The target was the UPF0102 protein DET40_02495 from Lentisphaerota.

Target sequence: MPVLRIHTVRQVRRREEKQRQERRIRMIPFAKLRAGHLRLGRRGEKIASSFLKNNWYDILLRNYKVASGEVDLIARDGSMICFVEVKTRHSAFRGRPAEGLSERQRKRIRHAAMNYLREIGNPEVAYRFDLIEVMLSRWDVTELRHWKNRFGKN

Starting minibinder sequence: PKNPFFTLLMLSVKKIKEGGKDYVRLSLLYKLYGEEYLATMNVPVKDASPPVLKKYKVEMEDKAENQ

Co-folded model of the target and the binder:
């Protein structure tokens, strides 16, 4: 087994602050988004779905949409229903550490999630809201982060 | 379910190069007794099949919880 290293987050953040060489990557304005960017998002969702399957999740639905909300993936982790948002980013992106979704995005995902639960009969099941971040470089996944229970409660 | 003070927050899988060799880095972000930790393991890419990575994730979680 490879060596397991454990550090406190304070130690890691202090090291990162010392070694940070942040170069601001120019944001592409929304009006200049290319078809490749849209395909990037699609590819990220496919990668996230495959990752969840490889970790014993059942994928129940993809791209579930209602009038005032949507959720990228609905999956099951054993007996728990997971409402998953997928963010796909180019690996050259050097933004801040992962942040929670905007309030608007959270409301839309929660609305879609409640509608899904109603459609399946309002079962008494545990559920949570997850975030998966997929970093791509051209056609390769450079990193995937799965934040469990990241948002949606309260 | 052994330690109620252990909370897994995030799992990361990242391709890295170190010392001229390619690895898949597994990282766990978690809380234990009120402190946040990052556990990491570099798996040589030649060994980094999905079943192997899943096995190591389970082992990392177990060792992190019982540190």
């Amino acid at each position: 087994m490879p060596v397991l290293r454990i550090h406190t987050v304070r130690q890691v953040r202090r090291r990162e602050e010392k070694q940070r060489q942040e170069r601001r990557i120019r944001m592409i304005p929304f009006a200049k988004l290319r078809a490749g960017h849209l395909r990037l998002g699609r590819r990220g969702e496919k990668i996230a779905s495959s990752f969840l399957k490889n970790n014993w999740y059942d994928i129940l639905l993809r791209n579930y949409k209602v009038a005032s909300g949507e959720v990228d993936l609905i999956a099951r982790d054993g007996s728990m229903i997971c409402f998953v948002e997928v963010k796909t980013r180019h690996s050259a992106f050097r933004g801040r550490p992962a942040e929670g979704l905007s309030e608007r995005q959270r409301k839309r995902i929660r609305h879609a999630a409640m509608n899904y639960l109603r459609e399946i009969g309002n079962p008494e099941v545990a559920y949570r809201f997850d975030l998966i971040e997929v970093m791509l470089s051209r056609w390769d996944v450079t990193e995937l982060r799965h934040w469990k229970n990241r948002f949606g409660k309260n | 379910p052994k330690n109620p003070f252990f909370t897994l927050l995030m799992l990361s899988v990242k391709k890295i190069k170190e010392g001229g060799k390619d690895y898949v880095r597994l990282s766990l972000l978690y809380k234990l007794y009120g402190e946040e930790y990052l556990a990491t393991m570099n798996v040589p890419v030649k060994d980094a099949s999905p079943p192997v990575l899943k096995k190591y994730k389970v082992e990392m979680e177990d060792k992190a919880e019982n540190q």

All structures and binding outcomes here were predicted by computation, and none was measured.

The first variant, Met10Trp + Ser12Gln, was predicted to associate with the target far less readily than its parent, the starting design. In the binder's first strand, Met10 had rested against target Arg145 and Trp147, while Ser12 hydrogen-bonded to target Glu143. The variant could not be placed reliably. Both replacements were larger, so crowding was plausible, but neither could be blamed alone.

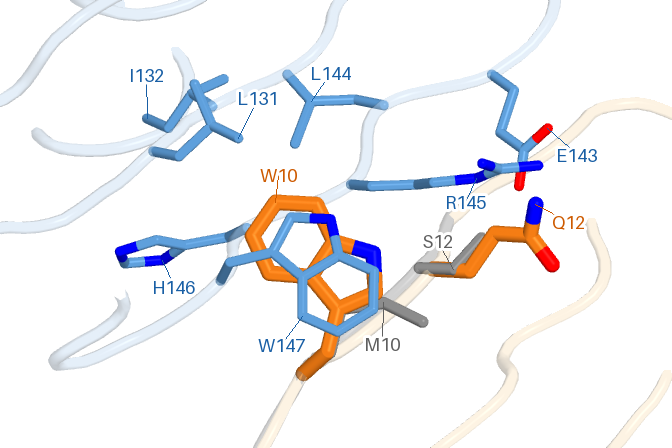
Met10Trp + Ser12Gln on the parent's pose, with old side chains gray, new ones orange and target residues, including Glu143, Arg145 and Trp147, blue. Each close-up shows one of several predicted models, with close polar atoms joined by dashes; the text counts only contacts that most of the models share.

When Met10Leu + Lys14Arg was introduced, the computed verdict was severe impairment. Binder Lys14 had lain against target Glu143, further along the same strand. The mutations preserved hydrophobicity and positive charge respectively, yet no convincing complex emerged, which suggested that shape mattered at one or both positions.

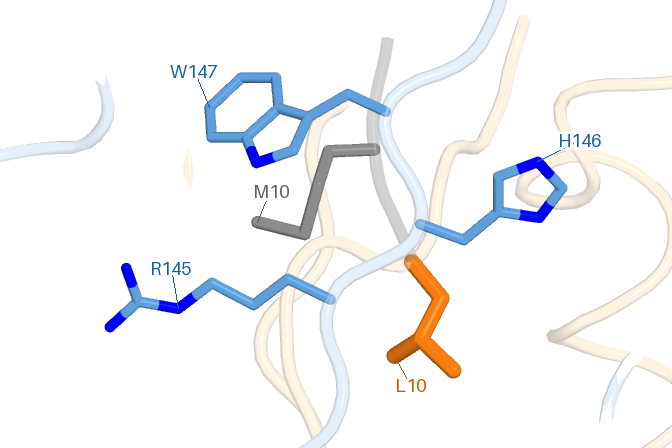
Met10Leu on the parent's pose, beside target Arg145, His146 and Trp147.

According to the model, Ser12Trp + Ala39Tyr likely diminished binding greatly. Ala39, in the binder's third strand, had only grazed target Leu4, Arg5 and Ile6. Two small side chains became aromatics, perhaps without room to fit, although the binding mode was too uncertain to show a clash.

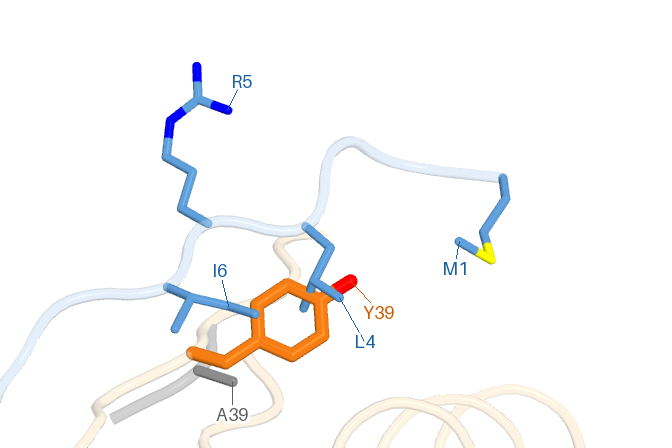
Ala39Tyr on the parent's pose, near target Leu4, Arg5 and Ile6.

For this binder, Lys54Arg was predicted to hinder binding badly. Lys54, in the binder's helix, had leaned on target Trp56, and with arginine there was no dependable pose. Since the charge was unchanged, the flat guanidinium group may have fitted less well than lysine's slender chain.

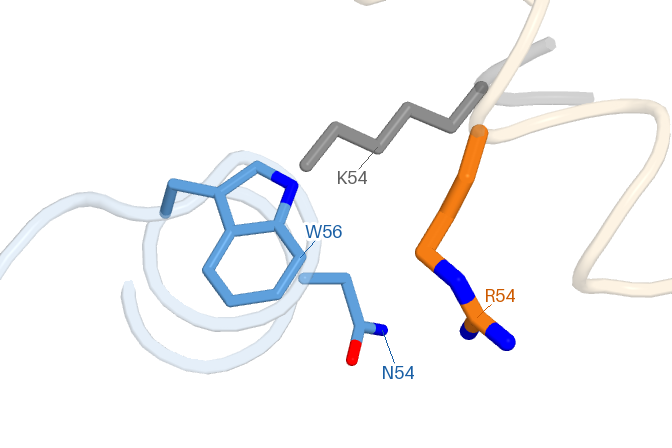
Lys54Arg on the parent's pose, with target Asn54 and Trp56.

Met10Tyr + Glu36Trp came out as likely a far looser binder than the parent. Binder Glu36 had touched target Val9 and shared a backbone hydrogen bond with it. Added bulk in the first or third strand might have disturbed pairing with the target, but the variant's contacts could not be established.

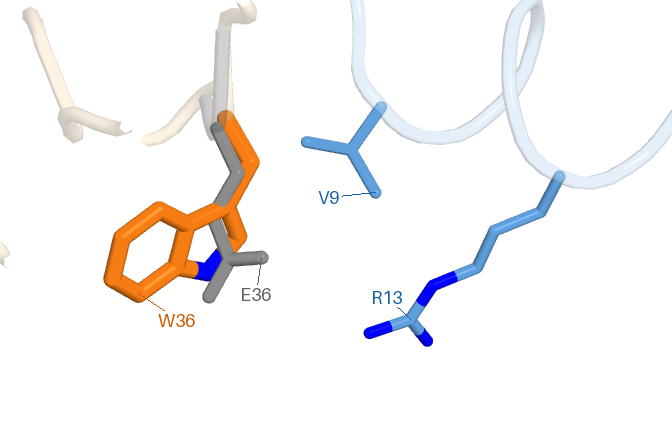
Glu36Trp on the parent's pose, near target Val9 and Arg13.

Next came Lys15Ser, and the resulting binder was modelled as much looser than the parent. Binder Lys15 had made a backbone hydrogen bond to target Thr142, which serine could in principle also make. That contact therefore did not explain why the variant lacked a well-defined pose. Lost attraction to nearby target Asp140 was one possibility.

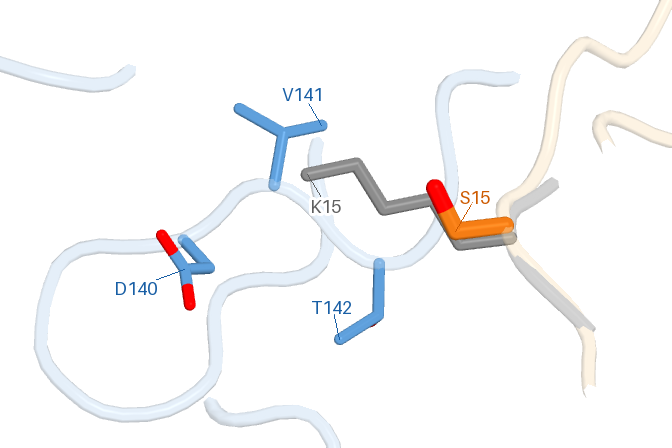
Lys15Ser on the parent's pose, alongside target Asp140, Val141 and Thr142.

The Met10Lys + Leu38Asn variant was expected to associate far less readily than the parent. Binder Leu38 had paired through its backbone with target His7 and nestled against target Val12. Asparagine offered less nonpolar surface there, while binder Lys10 brought a like charge toward target Arg145. Either could have contributed to the failure to find a credible complex.

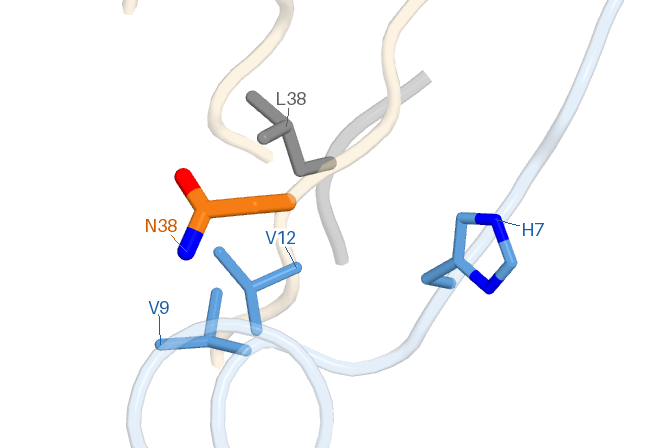
Leu38Asn on the parent's pose, with target His7, Val9 and Val12.

With Leu11Ile + Tyr30Trp, the predicted verdict was improvement, and this variant became the parent. Binder Ile11 kept the backbone hydrogen bond to target His146. In the second strand, Trp30 packed against target Ile6, which tyrosine had scarcely reached, and binder Ala39 joined it there. Binder Ser12 exchanged its hydrogen bond to target Glu143 for contact with target Arg145. Better burial of Ile6 under the larger ring was an attractive explanation, but the mutations were not tested separately.

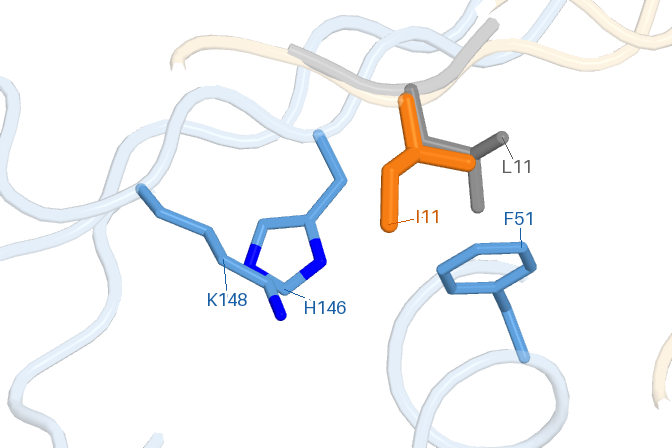
Leu11Ile among target Phe51, His146 and Lys148.

The model indicated that Val13Ser + Glu59Asp likely weakened binding sharply. Binder Val13 had formed a backbone hydrogen bond with target Leu144, whereas Glu59 in the helix only brushed target Met1. No reliable pose remained. Serine favors strands less than valine does and may have loosened the pairing, though the aspartate could not be excluded.

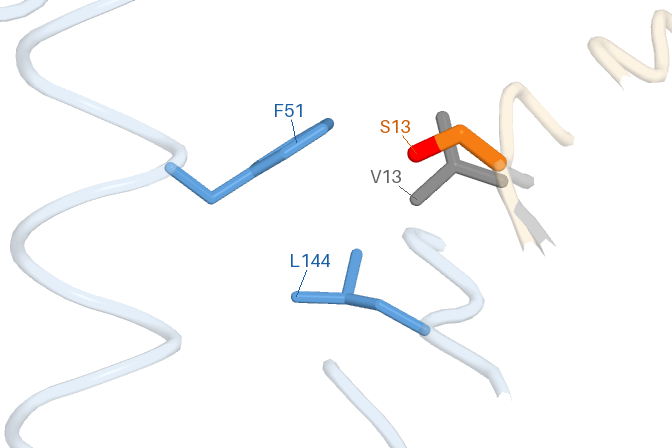
Val13Ser on the parent's pose, near target Phe51 and Leu144.

For this binder, Ile11Leu + Lys57Ile helped predicted binding, and both mutations were carried forward. The restored Leu11 kept its backbone bond to target His146 and reached the ring of target Phe51, a natural partner for an aliphatic side chain. Ile57 in the helix, like the lysine before it, hardly met target Asn55. Binder Ser12 switched back from target Arg145 to Glu143, and binder Leu38 lost contact with target Val12. How the two mutations shared the gain was unresolved.

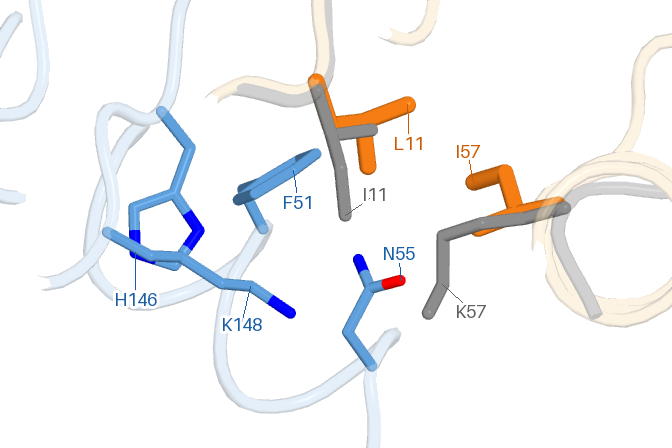
Ile11Leu + Lys57Ile with target Phe51, Asn55, His146 and Lys148.

Glu61Lys was computed to give a far looser binder than the new parent. Glu61, in the binder's helix, had made only glancing contact with target Lys148, yet the variant could not be positioned with confidence. Reversing the charge probably turned an attraction into repulsion, which needs no close packing to be felt.

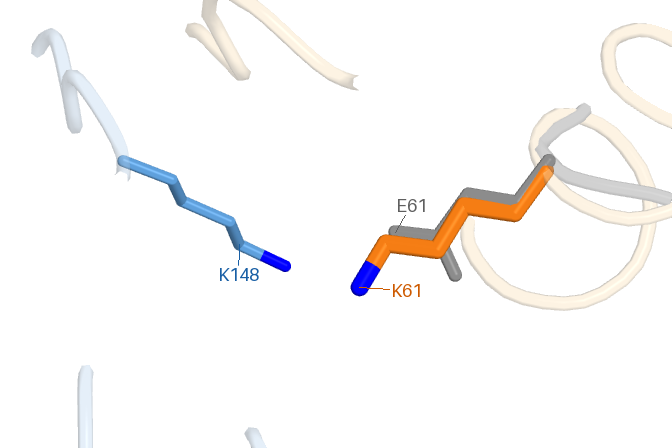
Glu61Lys on the parent's pose, near target Lys148.

Leu11His was evaluated next, and the binder was predicted to be much looser. His11 retained the backbone bond to target His146 and packed against both that residue and target Phe51, while binder Ser12 shifted from target Glu143 to Arg145. The contacts alone did not account for so large a loss. Presumably the polar imidazole suited the surface by Phe51 less well than leucine did.

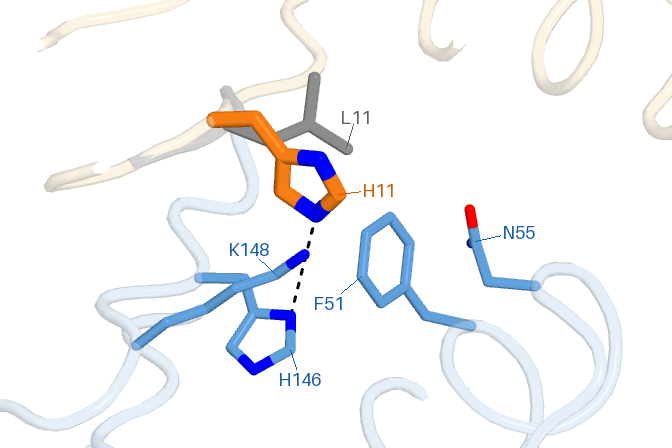
Leu11His among target Phe51, Asn55, His146 and Lys148.

The Lys14Phe variant was modelled as associating far less readily than the parent. Phe14 still lay against target Glu143, and binder Leu38 even regained target Val12. The likely cost was electrostatic, since a nonpolar ring had replaced a positive charge beside a carboxylate, although the lysine had shown no salt bridge.

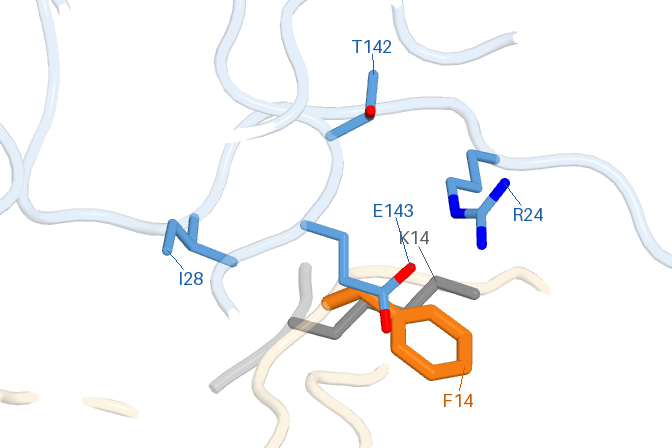
Lys14Phe with target Arg24, Ile28, Thr142 and Glu143.

When Leu11Glu + Leu38Asn was introduced, the computed verdict was impairment. Binder Glu11 kept the backbone bond to target His146 and formed a salt bridge with target Lys148, but left target Phe51. Binder Asn38 lost the backbone bond to target His7 and made no lasting contact. Elsewhere, binder Lys54 parted from target Asn55, and Ser12 again traded target Glu143 for Arg145. The new ion pair apparently could not repay the lost packing and strand pairing.

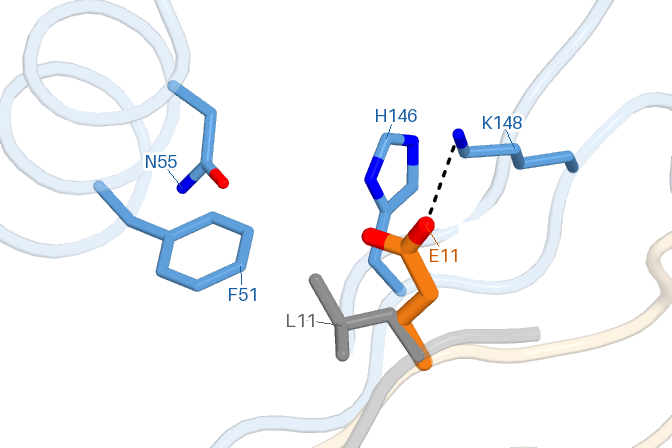
Leu11Glu beside target Phe51, Asn55, His146 and Lys148.

From what the model said, Met10Ile + Lys54Thr likely diminished binding greatly. In the parent, Met10 lay across target Arg145 and Trp147, and Lys54 across target Asn55 and Trp56. Shorter, beta-branched side chains may have failed to reach these partners, but there was no trustworthy pose in which to check.

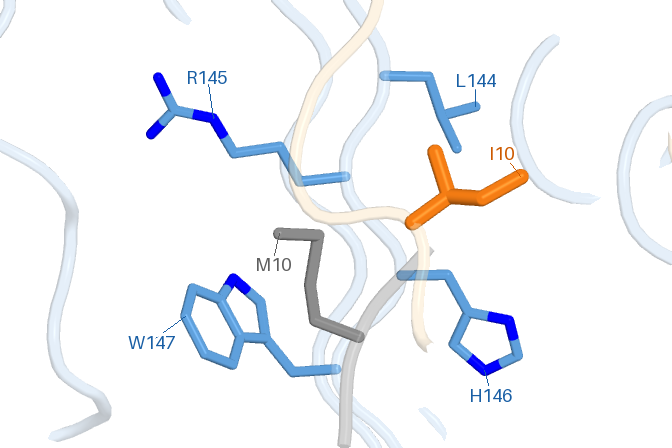
Met10Ile on the parent's pose, with target Leu144 through Trp147.

For this binder, Ser12Val was expected to hinder binding severely. Valine lacked the hydroxyl with which serine could bond to target Glu143, and the complex became ill-defined. An earlier parent had managed without that bond, however, so the extra bulk or hydrophobicity may have mattered more.

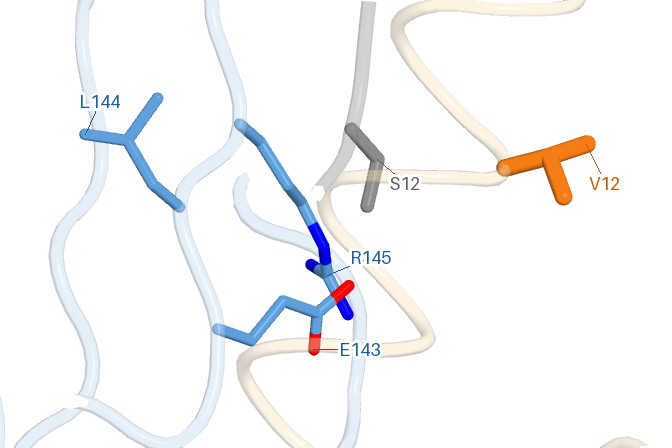
Ser12Val on the parent's pose, beside target Glu143, Leu144 and Arg145.

Leu8Pro came out as likely tighter than the parent and was kept. Leu8, early in the binder's first strand, had rested on target Lys148, which proline only skimmed. Meanwhile binder Ser12 gained contact with target Arg145, and binder Leu38 with target Val12. The local contact did not explain the gain, though proline's restricted backbone may have helped to set the strand in place.

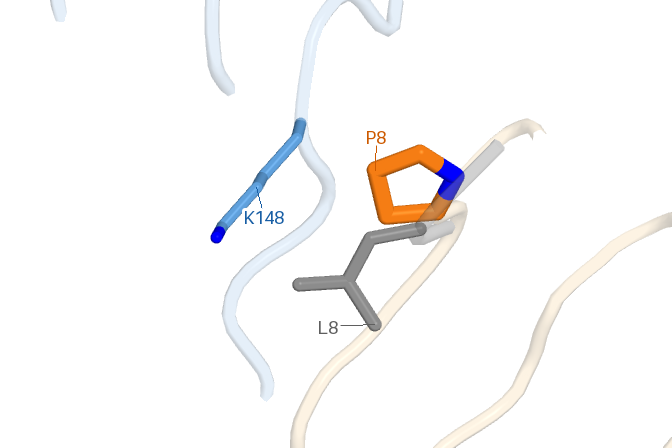
Leu8Pro next to target Lys148.

The best design overall carried Leu8Pro + Tyr30Trp + Lys57Ile. It was predicted to bind far better than the start, with a confidently modelled interface.

Final sequence: PKNPFFTPLMLSVKKIKEGGKDYVRLSLLWKLYGEEYLATMNVPVKDASPPVLKKYIVEMEDKAENQ

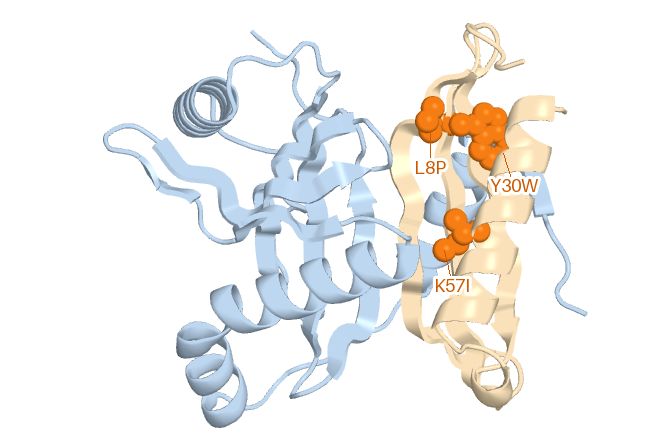
The final complex, with the target pale blue, the binder pale orange and the Pro8, Trp30 and Ile57 side chains as orange spheres.

The predictions favored a binder that paired its backbone with two stretches of the target. Binder Leu9, Leu11, Val13 and Lys15 bonded to target Lys148, His146, Leu144 and Thr142, respectively, while binder Glu36, Leu38 and Thr40 bonded to target Val9, His7 and Arg5.

In the binder's first strand, the preferred side chains were proline at 8, a flexible methionine at 10 over target Arg145 and Trp147, an aliphatic residue at 11 by target Phe51, a small serine at 12, and lysines at 14 and 15. In the other strands, the best design covered target Ile6 with Trp30 and Ala39, set Leu38 against target Val12, and salt-bridged Glu35 to target Arg10. Its helix carried Ile57, laid Lys54 and Val58 on target Trp56, and salt-bridged Glu61 to target Lys148. The evidence for binder positions 10, 30, 38, 39 and 57 was less direct, because they changed only in double mutants.

The predictions argued against larger residues at binder position 12, polar ones at 11, loss of the lysine at 14 or 15, and a positive charge at 61. Even arginine for Lys54 was strongly disfavored, so conserving charge was not enough to preserve predicted binding.